# A minibinder for a Chlorella SRPBCC domain-containing protein

The binder covers a largely hydrophobic surface on an SRPBCC domain-containing protein from Chlorella, made up of an exposed strand edge, neighbouring loops and part of a helix. The 64-residue binder meets it mainly with two helices and a short strand. All structures and binding effects here are computed, not measured in a laboratory.

Target sequence: MGLLTGNICTEIDIDASPDAVWAVLADGGRYADWNPFITQLDGELKAGGKLTMTAKPPGHSGGTFKPTLLTVAPGKELRWRGSLPIPGLFVGEHYFVLEPSAAGKTHLIHGENFKGLLVPMVGGMLKATEVGFSEMNSALKKRVEAAAAAK

Starting design: SLEGMGPQERADFDELGRIFAEFMRVMGGLHMDDPEAVYLNDPPARDVYLQLKAISAKILAARA

The predicted pose of the binder on its target:
Amino acid sequence: MGLLTGNICTEIDIDASPDAVWAVLADGGRYADWNPFITQLDGELKAGGKLTMTAKPPGHSGGTFKPTLLTVAPGKELRWRGSLPIPGLFVGEHYFVLEPSAAGKTHLIHGENFKGLLVPMVGGMLKATEVGFSEMNSALKKRVEAAAAAK
Amino acid sequence: SLEGMGPQERADFDELGRIFAEFMRVMGGLHMDDPEAVYLNDPPARDVYLQLKAISAKILAARA
Repeated sequence: MGLLTGNICTEIDIDASPDAVWAVLADGGRYADWNPFITQLDGELKAGGKLTMTAKPPGHSGGTFKPTLLTVAPGKELRWRGSLPIPGLFVGEHYFVLEPSAAGKTHLIHGENFKGLLVPMVGGMLKATEVGFSEMNSALKKRVEAAAAAK
Repeated sequence: SLEGMGPQERADFDELGRIFAEFMRVMGGLHMDDPEAVYLNDPPARDVYLQLKAISAKILAARA
């Protein structure tokens, strides 16, 4: 990994089908109800669409971003890309990949690839973001599994 | 980490970091939805944005 590039990659196993996980993940209007890391996700979920996303890494003020969706593949992948307005400063590509792991179960890969001049300067914020990803993963698992159990 | 940089490049990245911290302070966090309106109505925000743009361009040019 180069000086101006980085990656966050977290994973979790969820005892529910990829479609069940997707139903919660893609319902951006409900994120404030359960998601400790992404507290707002507004916008039409389609490739090329714009989102308004508010993220709050633990111990940091966070921010509100306007990323562009790259991939919206129901039950399989949600991916978006955002950047700061100054060229070369920071670009992040945030992804969720849902893999069937056994009948009715999902392995979630939740990560971000990023690059730019700020990468060597913001290590603490990126470390807090990785914790935020893990906290979101656990909250997603809890919500999806509770919904499945209620059926 | 800035390890392995020559003295001038390290100084420029340190300056980038300082200017970015000031940008975050003036903007109250990262707010992408109306940066030009803030710039037009708040000279300190405009000045920091221009400084950030200038130091970024300097570093990119030196690395080209």

Each variant is made from, and compared with, the working design, meaning the best one so far. Changes always refer to the binder.

## p.Leu16Phe

Leu16, in the binder's first helix, rests against target Leu117 and Leu118. The p.Leu16Phe form is predicted to grip the target far less tightly. The ring adds target Leu89 and Met121, but binder Leu2 and Phe13 lose Met121, suggesting that the extra bulk displaces its neighbours.

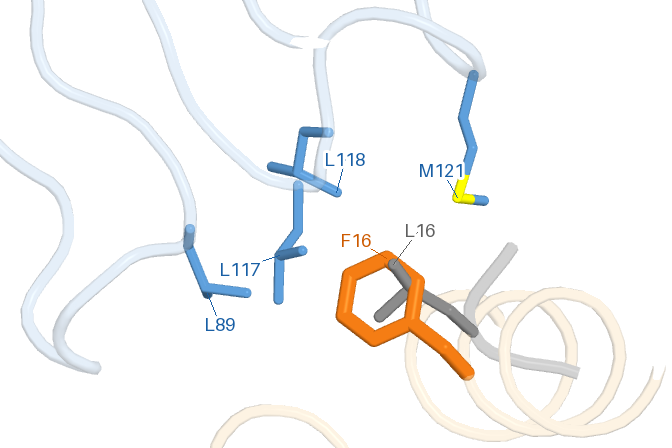
The p.Leu16Phe change beside target Leu89, Leu117, Leu118 and Met121, with the old side chain gray, the new one orange and target residues blue. Here and below, any dashes link polar atoms that lie close in one sampled model; the text counts only contacts that most of the models share.

## p.Leu16Ala

The same leucine, lying on target Leu117 and Leu118, becomes alanine. For p.Leu16Ala, predicted binding is much lower. Alanine touches target Met121 but reaches neither leucine. Taken with the phenylalanine result, this implies a site sensitive to side-chain size in both directions.

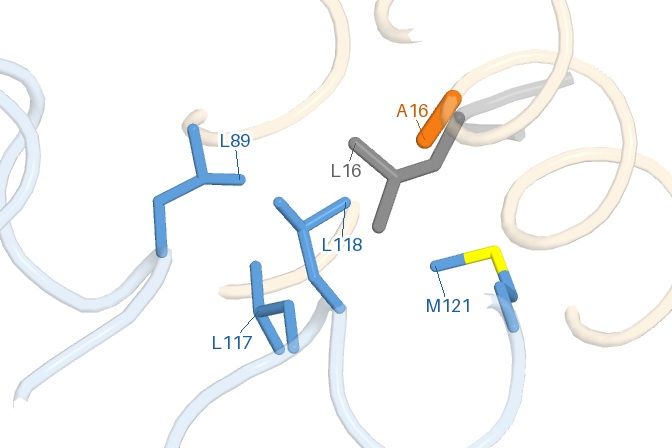
The p.Leu16Ala change with target Leu89, Leu117, Leu118 and Met121.

## p.Met5Gln

Met5, in the binder's opening loop, contacts target Leu3. The p.Met5Gln variant's predicted affinity probably sinks below that of the working design. Glutamine finds no stable partner, and binder Met32 loses its backbone hydrogen bond to target Thr64. A polar amide is likely a poor match for the leucine.

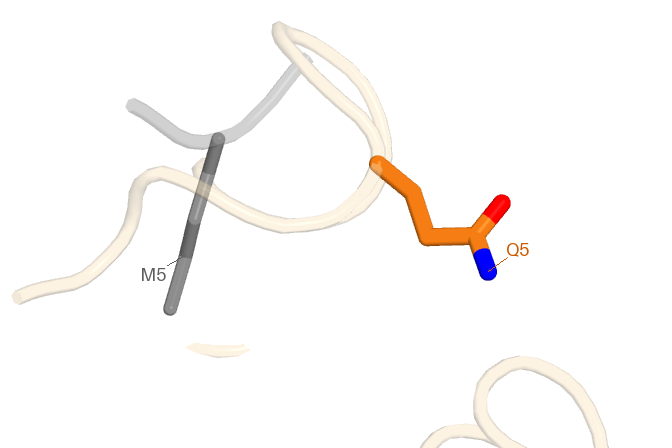
The p.Met5Gln site, with the old binder laid onto the new pose and no target residue near enough to draw.

## p.Leu2Met and p.Arg63Ser

Binder Leu2, in the opening loop, lies on target Pro120 and Met121, while Arg63, in the third helix, grazes target Leu3 and Leu4. Owing to this pair, the modelled complex weakens. Met2 only brushes target Pro120, and Ser63 makes no lasting contact. Lost hydrophobic cover may be the cause, though neither change is isolated.

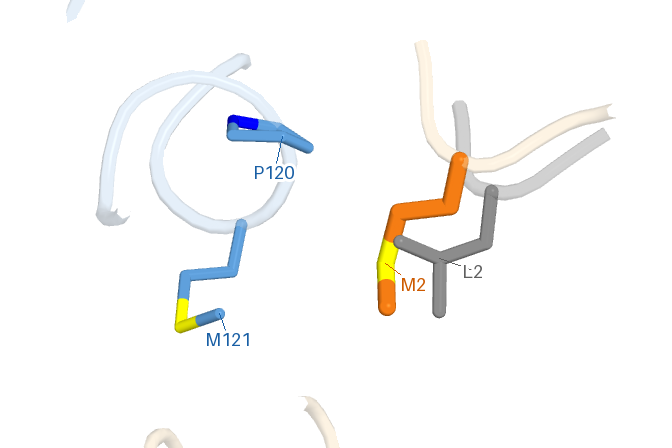
The p.Leu2Met change with target Pro120 and Met121.

## p.Leu30Phe and p.Ser56Thr

Leu30, in the binder's strand, forms a backbone hydrogen bond with target Thr64 and touches Phe65 and Leu84. Binder Ser56, in the third helix, skims target Ile86, Leu89 and Leu117. The doubly changed form is predicted to grip more tightly, and becomes the working design.

Phe30 adds a backbone bond to target Gly62 and lies against Phe65, Phe90 and Met125. Thr56, with its extra methyl group, settles onto target Ile86 and Leu89. Fuller hydrophobic packing could explain the gain, but neither change can be credited alone.

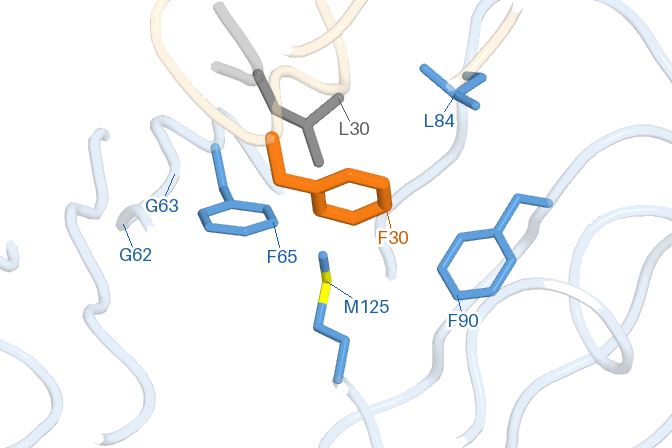
The p.Leu30Phe change with target Gly62, Phe65, Leu84, Phe90 and Met125.

## p.Met32Ile

Met32, also in the binder's strand, bonds through its backbone to target Thr64 and contacts Phe65, Gly82, Ser83, Leu84 and Phe90. For p.Met32Ile, computed binding is lower. Isoleucine retains only target Phe65 and Leu84, and the backbone bond disappears. The longer, unbranched methionine probably reaches further without disturbing the strand pairing.

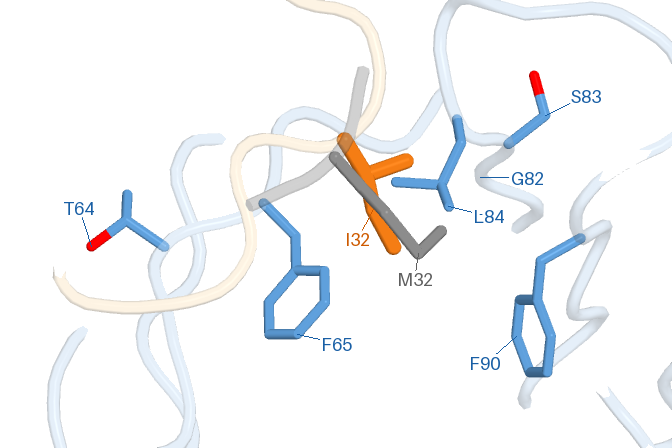
The p.Met32Ile change with target Thr64, Phe65, Ser83, Leu84 and Phe90.

## p.Asp14Glu

Asp14, in the binder's first helix, has no consistent target contact. The p.Asp14Glu variant's predicted affinity probably rises above that of the working design, and the change is kept. Glu14 just reaches target Met121, and binder Glu36 gains target Pro85. These modest contacts explain little, although glutamate's greater preference for helices may help.

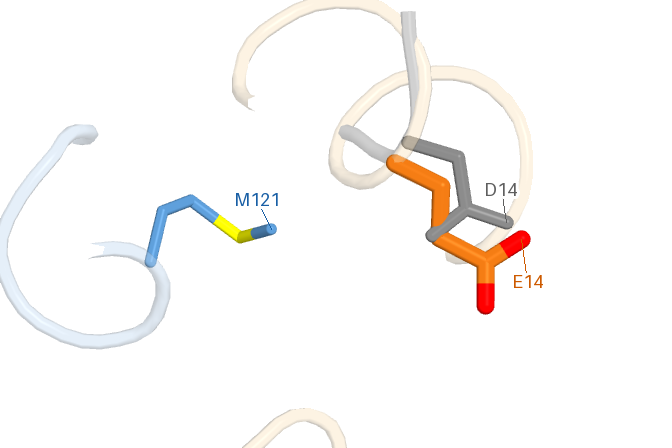
The p.Asp14Glu change with target Met121.

## p.His31Val

His31, in the binder's strand, lightly touches target Thr64 and Leu84. Owing to p.His31Val, the complex is predicted to weaken. Valine gains a backbone bond to target Thr64 and contacts Phe65 and Leu84, but binder Phe30 loses its bonds to target Gly62 and Thr64. The strand seems to shift, giving up more than it gains.

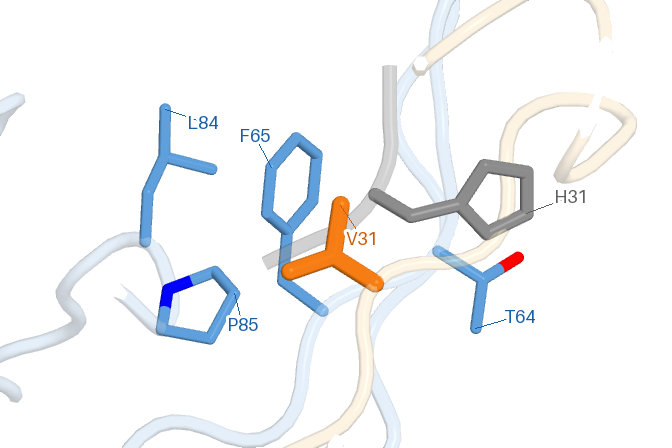
The p.His31Val change with target Thr64, Phe65, Leu84 and Pro85.

## p.Glu3Asp

Glu3, in the binder's opening loop, has no regular partner on the target. The p.Glu3Asp form is expected to grip about as tightly and is not kept. Aspartate also stays clear of the target, so shortening this side chain presumably matters little.

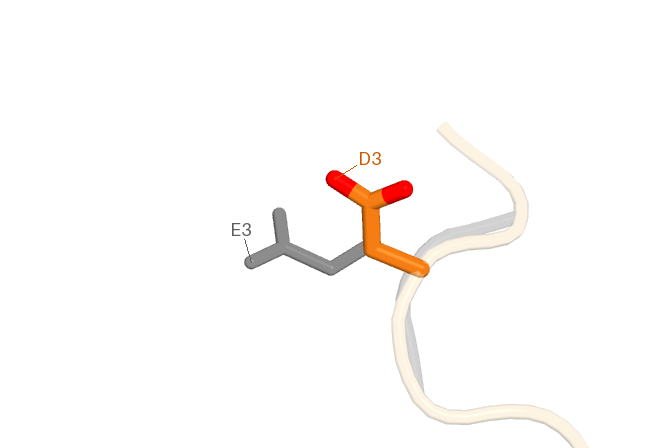
The p.Glu3Asp site, with no target residue near enough to draw.

## p.Ile59Val

Ile59, in the binder's third helix, leans on target Leu117. For p.Ile59Val, predicted binding is lower. Valine touches the same leucine, so the contacts offer no clear explanation; being a carbon smaller, it may bury less surface.

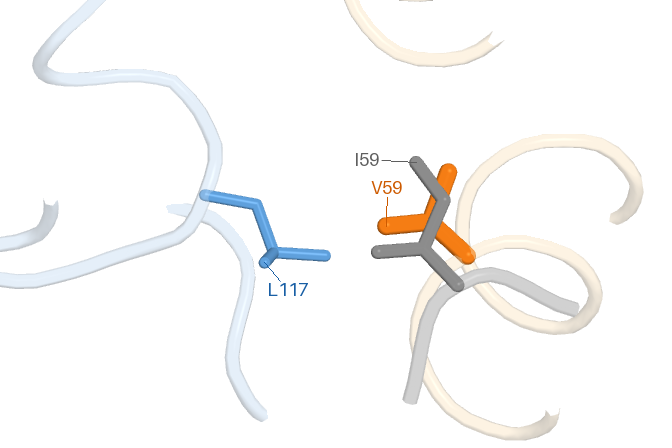
The p.Ile59Val change with target Leu117.

## p.Phe30His

Binder Phe30 makes backbone bonds to target Gly62 and Thr64 and contacts Phe65, Phe90 and Met125. The p.Phe30His variant's predicted affinity probably falls below that of the working design. Histidine merely grazes target Thr64, and binder Met32 loses target Gly82, Ser83 and Phe90. A polar ring likely fits this greasy patch poorly, loosening the strand.

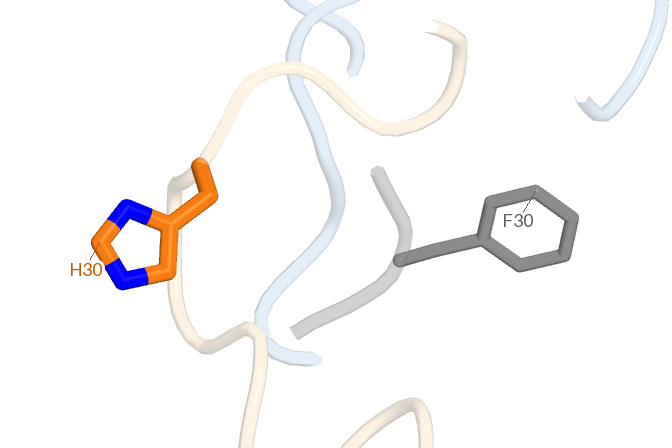
The p.Phe30His site, with the old binder laid onto the new pose and no target residue near enough to draw.

## p.Pro35Asp

Pro35, in the loop after the binder's strand, makes no stable target contact. Owing to p.Pro35Asp, the modelled complex strengthens, and the change joins the working design. Asp35 sits at the edge of contact with target Lys50 and Pro85. Elsewhere, binder Ser1 gains a backbone bond to target Pro120 and binder Phe23 meets target Leu84, while binder Asp33 loses a hydrogen bond to target Lys66. Negative charge near the target's Lys50, or a freer loop, may account for the gain.

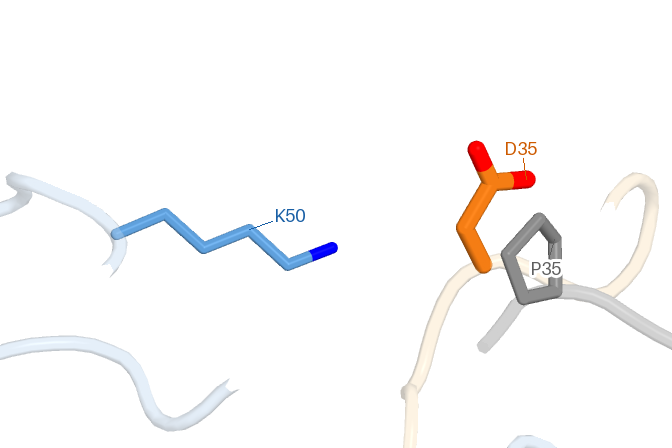
The p.Pro35Asp change with target Lys50.

## p.Phe30Leu and p.Thr56Ser

Binder Phe30 now bonds to target Gly62 and Thr64 and rests on Met125, while binder Thr56 contacts target Ile86 and Leu89. With both starting residues restored, the binder is predicted to grip about as tightly, and the working design stands. Leu30 keeps the backbone bonds and touches target Phe65 and Met125, while Ser56 makes only glancing contacts. The pair's earlier advantage is no longer evident, perhaps because the later changes support the same pose.

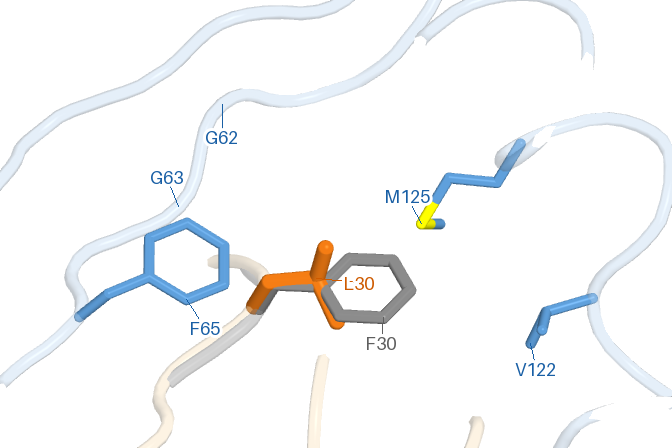
The p.Phe30Leu change with target Gly62, Phe65, Val122 and Met125.

## p.Thr56Ser

Binder Thr56, against target Ile86 and Leu89, is here changed alone. For p.Thr56Ser, computed binding is roughly steady, and threonine stays. Serine skims those residues and target Leu117, so the methyl group appears dispensable in this design.

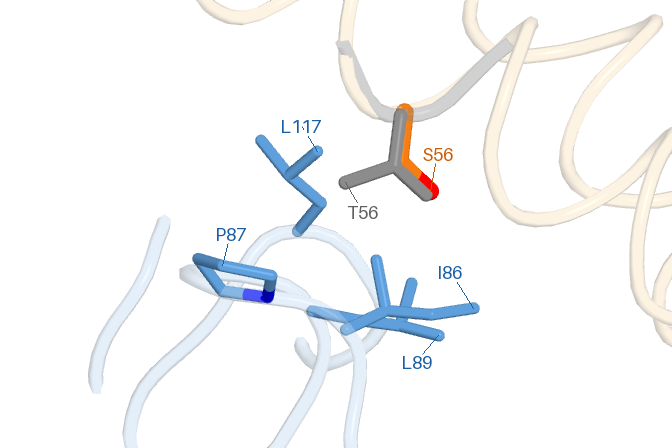
The p.Thr56Ser change with target Ile86, Pro87, Leu89 and Leu117.

## p.Asp35Phe and p.Ile59Met

Binder Asp35 lies at the fringe of target Lys50 and Pro85, and binder Ile59 contacts target Leu117. This variant's predicted affinity probably sinks far below that of the working design. Phe35 lies on target Pro85 and Met59 still meets Leu117, but binder Ser1, Phe23 and Phe30 lose contacts. Removing the charge, reshaping position 59 or both could be responsible.

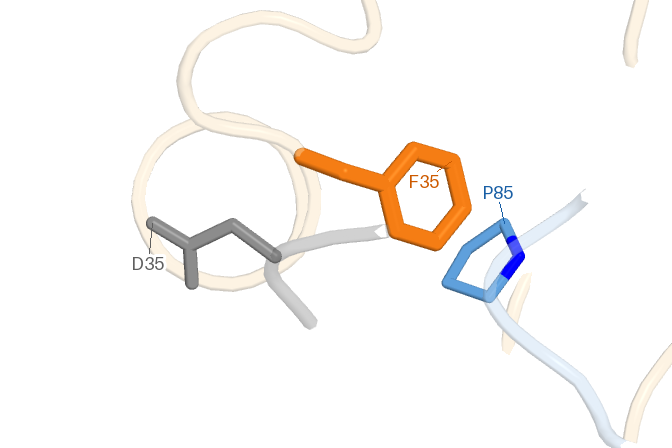
The p.Asp35Phe change with target Pro85, the old binder laid onto the new pose.

## p.Tyr49Ile

Tyr49, in the binder's third helix, covers target Pro85 and Ile86. With p.Tyr49Ile, the modelled complex holds about as well as before, and tyrosine stays. Isoleucine keeps only target Ile86, suggesting that an aliphatic contact suffices here.

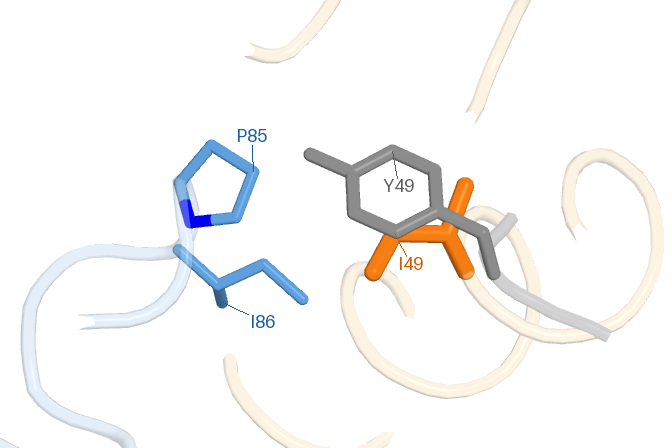
The p.Tyr49Ile change with target Pro85 and Ile86.

## p.Leu16Pro and p.Phe20Met

In the binder's first helix, Leu16 contacts target Leu89, Leu117 and Leu118, and Phe20 contacts Leu118. The form carrying both changes is predicted to grip less tightly. Met20 retains target Leu118, whereas Pro16 only brushes Met121. Proline tends to disrupt helices and position 16 has already been sensitive, making it the likelier cause, though the effects are not separated.

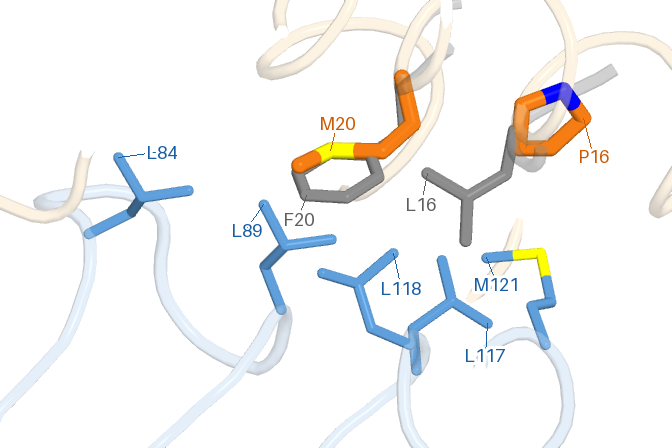
The p.Leu16Pro and p.Phe20Met changes with target Leu84, Leu89, Leu117, Leu118 and Met121.

## p.Phe30Leu and p.Asp34Pro

Binder Phe30 bonds to target Gly62 and Thr64 and touches Met125. Asp34, in the binder's following loop, forms a salt bridge with target Lys50 and a backbone bond with Ser83. For this pair, predicted binding is about level, and neither change is kept.

Leu30 keeps the bond to target Thr64 and touches Phe65. Pro34 contacts target Lys66 instead, and binder Asp33 also loses its bridge to Lys50. These bridges may contribute little, as is common for exposed charge pairs.

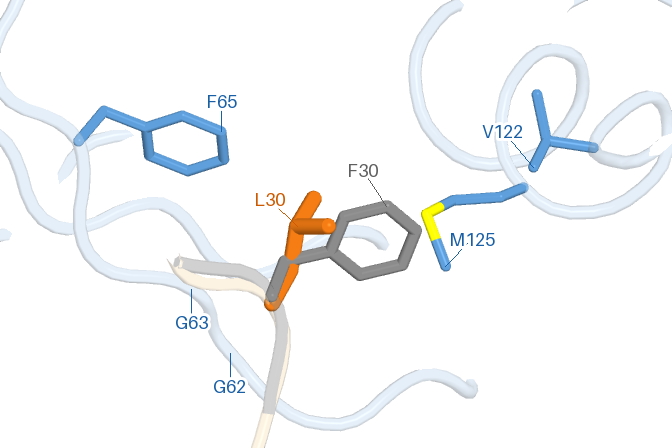
The p.Phe30Leu change with target Gly62, Phe65, Val122 and Met125.

## p.Phe30Leu

Binder Phe30, bonded to target Gly62 and Thr64 and resting on Met125, is here changed alone. The p.Phe30Leu variant's predicted affinity probably stays level with that of the working design, which is retained. Leucine preserves those contacts and adds target Phe65. Given the histidine result, hydrophobicity seems to matter more here than a ring.

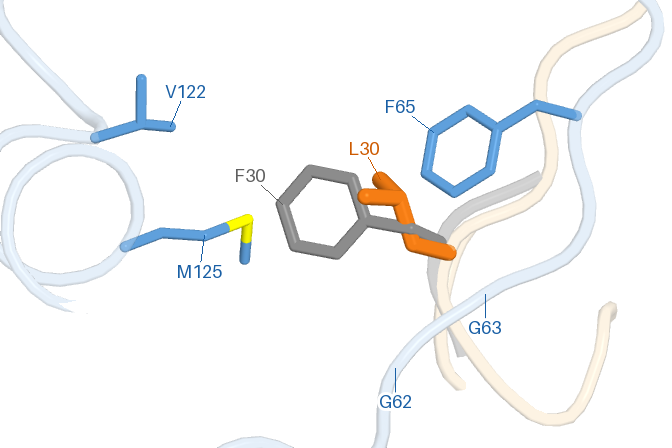
The p.Phe30Leu change with target Gly62, Phe65, Val122 and Met125.

## The final design

The best design overall carries p.Asp14Glu, p.Leu30Phe, p.Pro35Asp and p.Ser56Thr. It is predicted to bind far better than the starting design, with a confidently modelled interface.

Final sequence: SLEGMGPQERADFEELGRIFAEFMRVMGGFHMDDDEAVYLNDPPARDVYLQLKAITAKILAARA

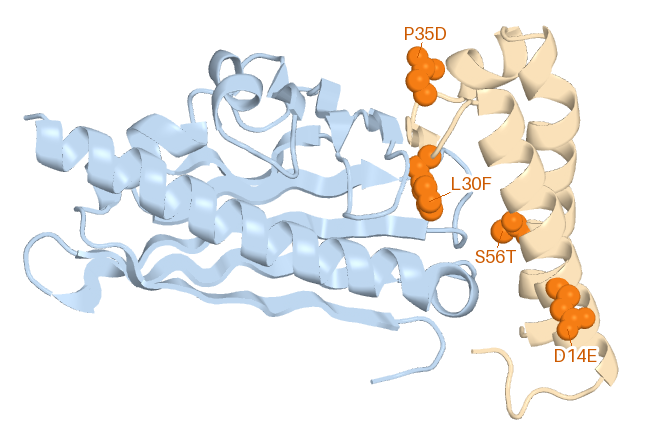
The final complex, with the target pale blue, the binder pale orange and side chains that differ from the start as orange spheres.

## What this target wants

The predictions favor close-fitting hydrophobic side chains around target Leu89, Leu117 and Leu118. Leucine is preferred at binder position 16, where phenylalanine and alanine are both very costly, and isoleucine beats valine at 59. Binder Phe13, Leu52 and Leu60 also supply hydrophobic contacts but are never varied.

They also favor a binder strand paired with target Gly62, Thr64 and Lys66, carrying phenylalanine or leucine at 30, histidine rather than valine at 31, and methionine rather than isoleucine at 32. Around the margins, the binder does better in the models with Glu14, Asp35 and Met5, while tolerating tyrosine or isoleucine at 49 and threonine or serine at 56.

The models argue against polar replacements at binder positions 5 and 30, and against gaining local contacts at the expense of neighbouring packing or strand pairing.